# Editing a minibinder against a response regulator receiver domain

The target is a response regulator receiver domain-containing protein from Alphaproteobacteria.

Target sequence: MLKVLIVEDDLMLADFLEELLVEHDYKVTGIARTVGDAVARIRHSAPDLVILDLRLAGGGLGTEVAAQLAADGRPGILYVTGNMSQVVLTNGDACLAKPYRSVDLIRGLQIVAEIVTTGKAQPPFPQGFRLLQPAANSHVAPA

Starting binder: RERRMRRQYEIMRLYADFIENHTDEKNPLAARKLARARALARRVVARVEEIGEDFSRATDADMRLFRAPRENFVQFLLIPQAAEE

Modelled complex:
Amino acid sequence: MLKVLIVEDDLMLADFLEELLVEHDYKVTGIARTVGDAVARIRHSAPDLVILDLRLAGGGLGTEVAAQLAADGRPGILYVTGNMSQVVLTNGDACLAKPYRSVDLIRGLQIVAEIVTTGKAQPPFPQGFRLLQPAANSHVAPA
Amino acid sequence: RERRMRRQYEIMRLYADFIENHTDEKNPLAARKLARARALARRVVARVEEIGEDFSRATDADMRLFRAPRENFVQFLLIPQAAEE
């Protein structure tokens, strides 16, 4: 059972995501509304996956959360944003455009989980979904 | 089983009450989703009254109905966020 941290400042949406993830056999480690709380929870709870909204409470950005994580050994990150083309999303695995449907969120999270566990992403990809670091086949030599 | 269905209704009722009392949204796409969530929430309440709150009588169609208001309400929340970003 994969562990997921939800990083979202709208508590109604965060509650929906938690219920959705539990229905799909994920363990929700918590809900973070701010950059600082998200980083602290990632470090202490060591989630496998993070759903990371771009805009957070207090004017913080989800990219600030990712920037504070080591590139090696970090959780898989699925960004969610209304603006797929205008933001450089670094240190993350994929992004999903808002507004998203619940089925597309679950599929996007499954793809990120595949990247974390196998290094590969298998199509089809849901509408509004984009890989941030191409899931290379056997030709990726990160060394 | 019946306890789980009752709990789902109690959660849905809380969201249905909130949806019913929410002010109209100026974004026309979001406003349509809120209106649909309201209509579906009223249908959930009416259906639960029809079965006399006997959740052993709830069907698979009822389960889909119980989930529909929240899905539409989530769209109501997401659409303005997308427009602002």

Nothing here is measured in a laboratory: every structure and every outcome is a computed prediction.

## 1. Positions 18 and 82

The first candidate carries F to I at position 18 (helix 1) and A to K at position 82 (helix 3). Compared with the starting baseline, it shows a large loss of predicted affinity. Binder F18 originally rests on target M12, and A82 on target K98; the candidate cannot be placed reliably. Lysine beside K98 may be repelled, though either edit could be responsible.

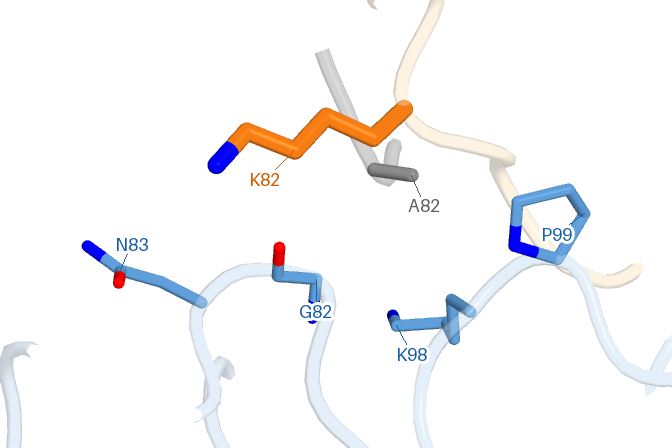
A to K at position 82 is overlaid on the baseline pose, old side chain gray and new orange, with target G82, N83, K98 and P99 blue. These views use one predicted model apiece and draw its polar contacts as dashes; the text follows the consensus of the predictions, so the two can differ.

## 2. Positions 12 and 69

With M to L at position 12 (helix 1) and P to F at position 69 (helix 3), predicted binding appears greatly enhanced. Neither position steadily touches the target, before or after. Elsewhere, binder R4, R7 and Y15 gain contacts with target V22, D15 and the M12 backbone, respectively, while R70 loses its salt bridge to target E19. Removing proline may steady the helix, but the edits are not tested apart. Both enter the baseline.

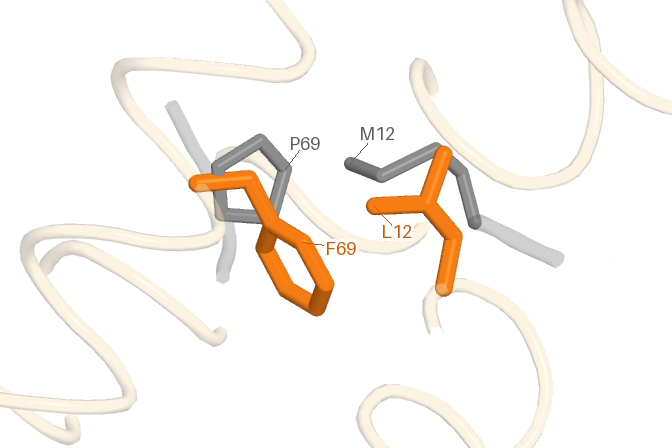
M to L at position 12 and P to F at position 69 have no target residue near enough to draw.

## 3. Positions 11 and 71

I to Y at position 11 (helix 1) and E to W at position 71 (helix 3) produce much looser modelled binding than the baseline. There, binder I11 lies against target E19, and E71 hydrogen-bonds to the side chain and backbone of target S102. No dependable pose emerges for the candidate, perhaps because tryptophan cannot accept hydrogen bonds as glutamate does.

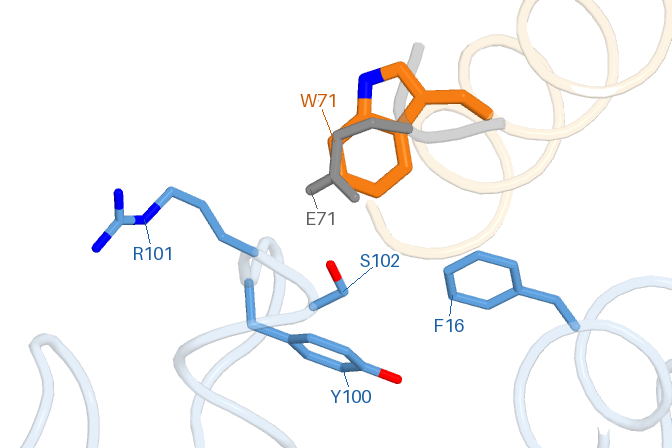
E to W at position 71 appears with target F16, Y100, R101 and S102.

## 4. Positions 15 and 84

With Y to A at position 15 (helix 1) and E to P at position 84 (helix 3) installed, the candidate is expected to prove an inferior binder. Binder Y15 covers target M12 and hydrogen-bonds to the backbone of M12 and F16; alanine only touches F16. Proline gives up binder E84's glancing contact with target R55. The missing tyrosine plausibly costs more.

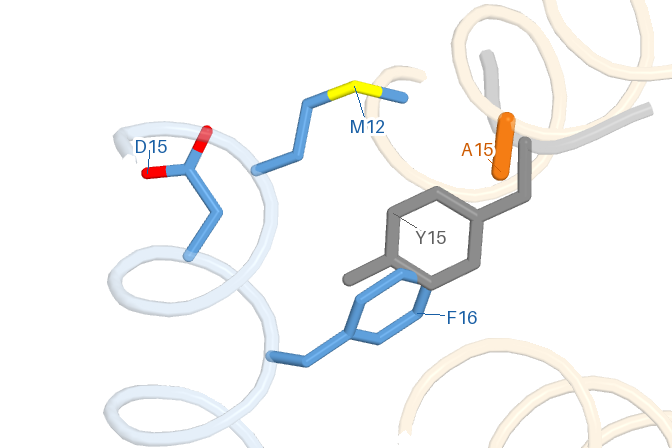
Y to A at position 15 appears with target M12, D15 and F16.

## 5. Positions 11 and 70

I to L at position 11 and R to M at position 70 (helix 3) place the candidate far above the baseline in predicted binding. Binder L11 spans target D15, F16 and E19, where isoleucine meets only E19. M70 trades a salt bridge to target E23 for packing against target F16, E19 and L20, while binder R4 takes up E23. Fuller burial of the nonpolar surface around F16 probably explains the gain. Both edits join the baseline.

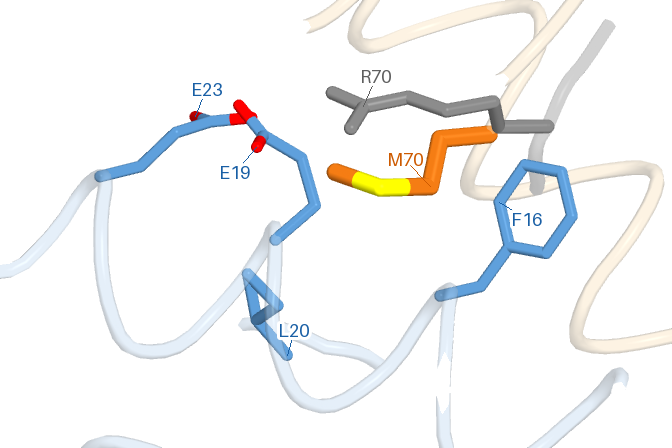
R to M at position 70 is drawn with target F16, E19, L20 and E23.

## 6. Positions 78 and 81

Compared with the new baseline, the candidate carrying L to V at position 78 and Q to W at position 81, both in helix 3, shows a steep loss of predicted affinity. Binder L78 nestles among target L13, K98, P99 and Y100, and Q81 hydrogen-bonds to K98. After editing, placement is uncertain. Valine may be too short, or tryptophan too bulky.

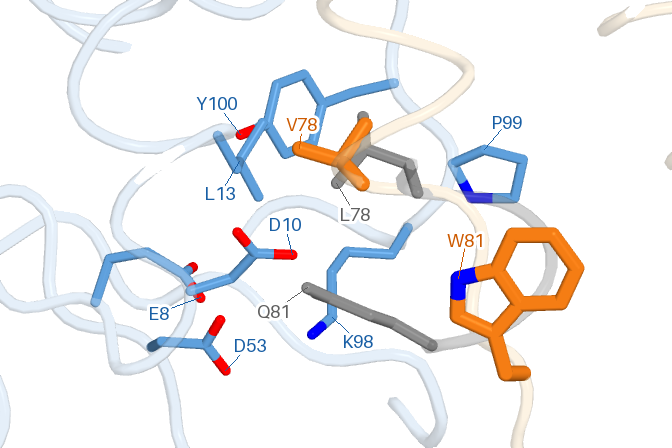
L to V at position 78 and Q to W at position 81 are overlaid near target D10, L13, K98 and Y100.

## 7. Positions 82 and 85

In the presence of A to R at position 82 and E to Q at position 85, in the terminal loop, predicted binding appears diminished. Baseline A82 touches target K98; E85 forms a salt bridge with that lysine, leans on target R55 and G82, and hydrogen-bonds to the G82 backbone. Neither replacement holds a steady contact, suggesting that a more positive tail suits K98 poorly.

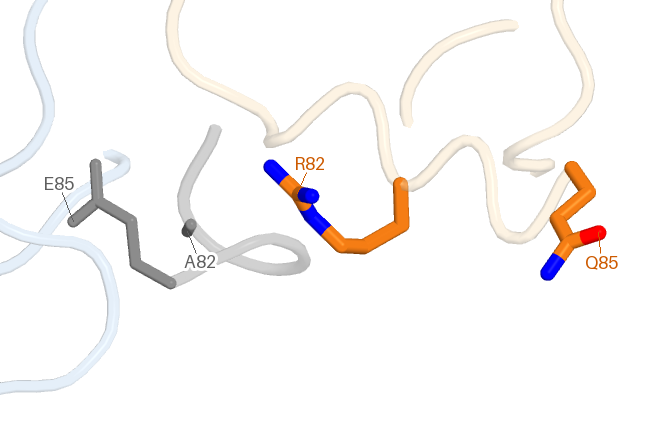
A to R at position 82 and E to Q at position 85 appear in the new pose, with no target residue near enough to draw.

## 8. Positions 18 and 73

F to V at position 18 and F to D at position 73 (helix 3) produce far looser computed binding than the baseline. Both original rings press on target M12, and binder F73 also meets target F16. The candidate finds no reliable arrangement. Shrinking one side chain and charging the other probably spoils the cover over this hydrophobic patch.

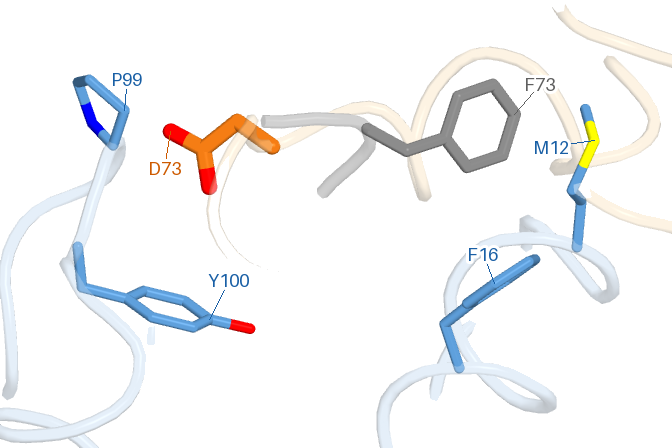
F to D at position 73 is overlaid near target M12, F16, P99 and Y100.

## 9. Positions 18 and 78

With F to V at position 18 and L to V at position 78, the candidate is predicted to be a markedly inferior binder. Its pose is unresolved, whereas baseline F18 reaches target M12 and L78 sits between target L13 and Y100. Valine is still nonpolar, so size and shape seem to matter, as may its weaker preference for helices.

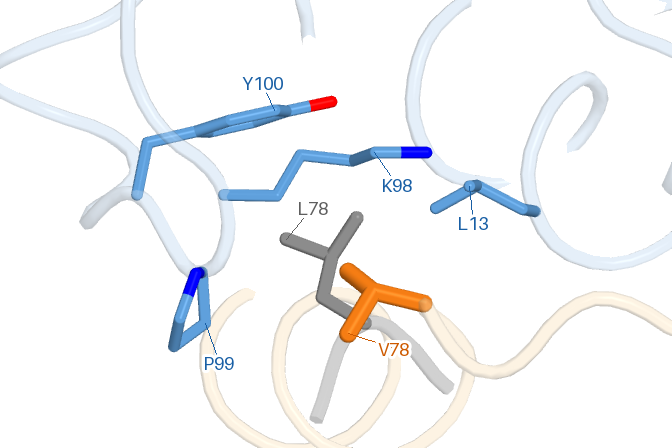
L to V at position 78 is overlaid near target L13, K98, P99 and Y100.

## 10. Positions 18 and 85

F to I at position 18 and E to D at position 85 put predicted binding far below the baseline. Binder I18 still touches target M12, and D85 keeps the salt bridge to target K98 while adding one to R55. Farther away, binder R4 and Q8 lose their bonds to target E23. The local contacts do not explain so large a drop.

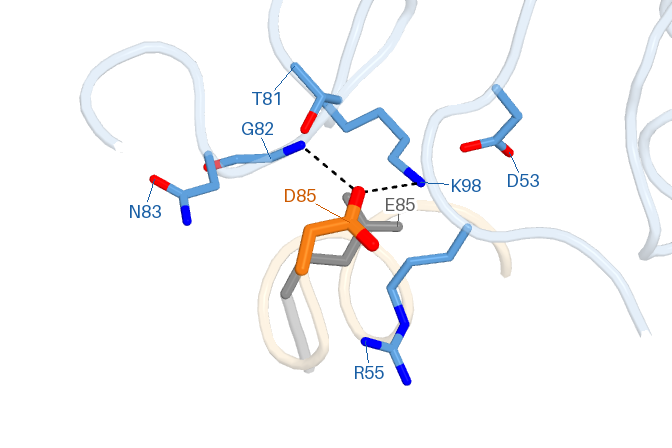
E to D at position 85 appears with target D53, R55, G82, N83 and K98.

## 11. Positions 77 and 78

Against the baseline, the candidate carrying L to F at position 77 and L to R at position 78 shows a large loss of predicted affinity. Both helix 3 leucines contact target L13, and binder L77 also meets target M12. No trustworthy pose remains. Burying arginine is probably costly, and phenylalanine may crowd its neighbours.

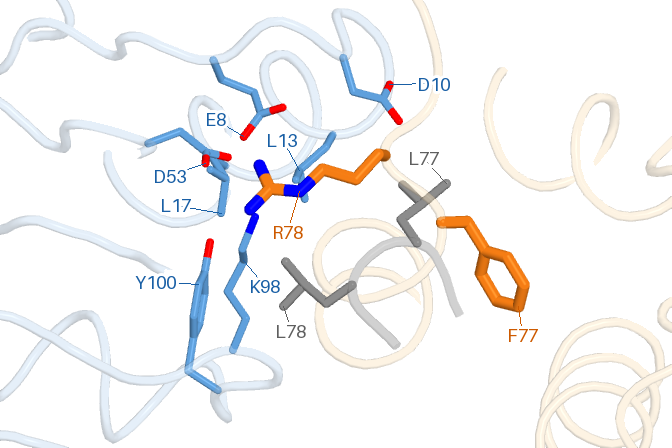
L to F at position 77 and L to R at position 78 are overlaid near target D10, L13, K98 and Y100.

## 12. Positions 69 and 77

Given F to M at position 69 and L to I at position 77, modelled binding appears sharply diminished. In the current baseline, binder F69 reaches target F16, and L77 lies on target M12 and L13. The candidate's contacts cannot be assigned; the lost aromatic ring or isoleucine's branching near the backbone could disturb the fit.

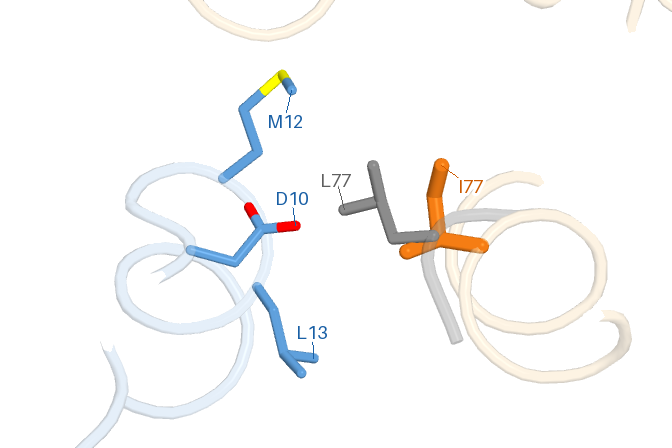
L to I at position 77 is drawn with target D10, M12 and L13.

## 13. Positions 71 and 82

E to Q at position 71 and A to L at position 82 produce much looser predicted binding than the baseline. Binder E71's hydrogen bonds to target S102 and A82's contact with target K98 give way to an uncertain pose. Neutral glutamine may bond less strongly, or leucine may overfill alanine's space.

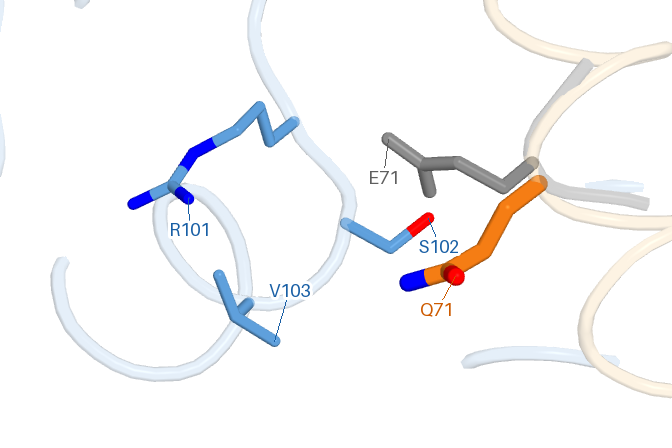
E to Q at position 71 is overlaid near target R101, S102 and V103.

## 14. Positions 66 and 75

With F to D at position 66 and Q to L at position 75 installed in helix 3, a much inferior binder is expected. Binder F66 grazes target F16 and E19, whereas aspartate makes no lasting contact and may be repelled by E19. L75 rests on target P99 but cannot supply glutamine's hydrogen bond to the target Y100 backbone. Binder L11 also slips off target D15 and F16.

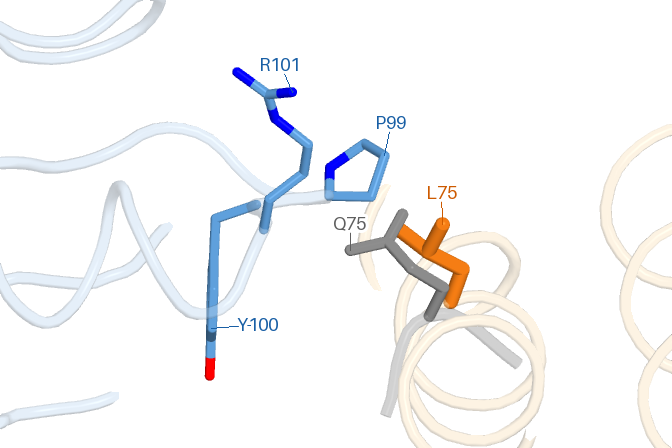
Q to L at position 75 appears with target P99, Y100 and R101.

## 15. Positions 78 and 85

L to F at position 78 and E to R at position 85 leave computed binding far below the baseline. No convincing pose is found. Phenylalanine may not fit leucine's niche by target L13 and Y100, while arginine reverses the charge that pairs with target K98.

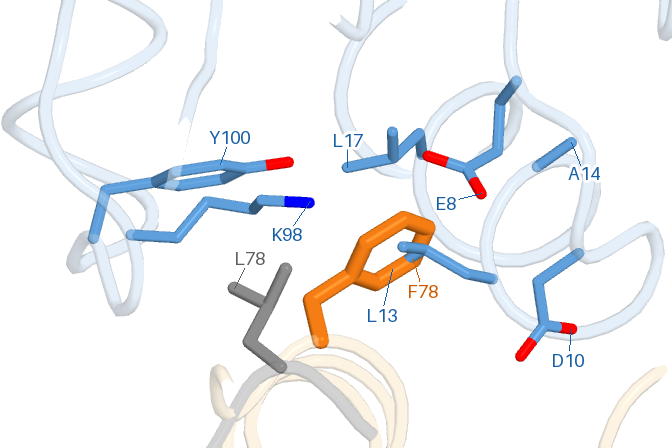
L to F at position 78 is overlaid near target L13, L17, K98 and Y100.

## 16. Positions 15 and 82

Relative to the baseline, the candidate carrying Y to F at position 15 and A to K at position 82 shows a heavy loss of predicted affinity. The pose shifts. Binder F15 keeps target M12 but loses F16 and D15, including tyrosine's hydrogen bond to D15, and K82 loses alanine's contact with target K98. The missing hydroxyl and charge repulsion are both plausible causes.

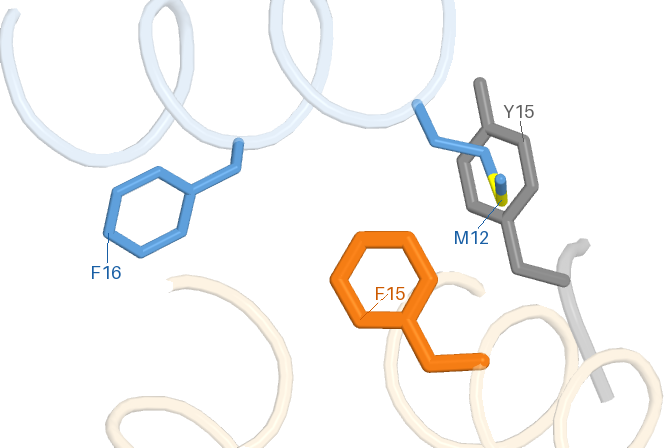
Y to F at position 15 appears in the new pose with target M12 and F16.

## 17. Positions 7 and 85

With R to I at position 7 (helix 1) and E to D at position 85, predicted binding appears greatly diminished. Baseline R7 and E85 form salt bridges with target E19 and K98, respectively; the candidate has no dependable placement. Isoleucine cannot pair with a charge, and the shorter aspartate may also contribute.

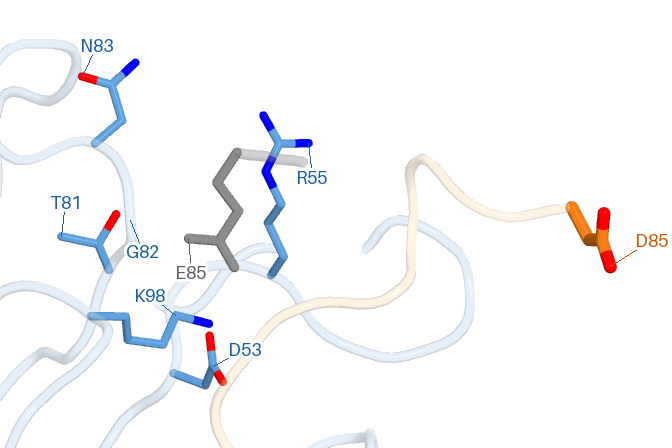
E to D at position 85 is overlaid near target D53, R55, G82 and K98.

## What the target wants from a binder

The best design is candidate 5, predicted to bind far better than the start. It carries I to L at position 11, M to L at position 12, P to F at position 69 and R to M at position 70.

Final binder: RERRMRRQYELLRLYADFIENHTDEKNPLAARKLARARALARRVVARVEEIGEDFSRATDADMRLFRAFMENFVQFLLIPQAAEE

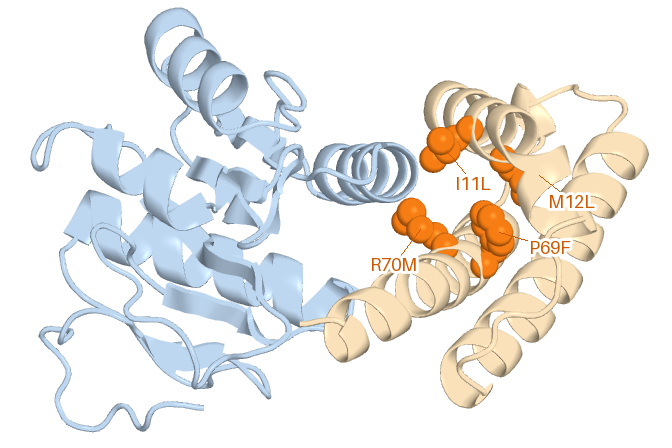
The final complex shows the target pale blue, the binder pale orange and the edited side chains as orange spheres.

Because the edits come in pairs, preferences at single positions are inferences. The predictions favor a closely fitted hydrophobic face, with binder L11, F18, F69, M70, F73, V74 and L77 covering target M12, L13, F16 and L20. Leucine is favored at binder position 78, where candidates with smaller, larger or charged residues all fare much worse.

Around this core, the predictions favor matched polar partners. Binder R4, R7 and R67 face acidic target E19 and E23, while binder Y15, E71 and Q75 hydrogen-bond to target D15, S102 and the Y100 backbone, respectively. Target K98 is best met by binder Q81, a small A82 and an acidic E85.

The predictions disfavor charges or smaller side chains in the core, the removal of these polar partners, and bulk or positive charge beside target K98. Even conservative swaps, such as leucine to isoleucine or glutamate to aspartate, accompany large predicted losses.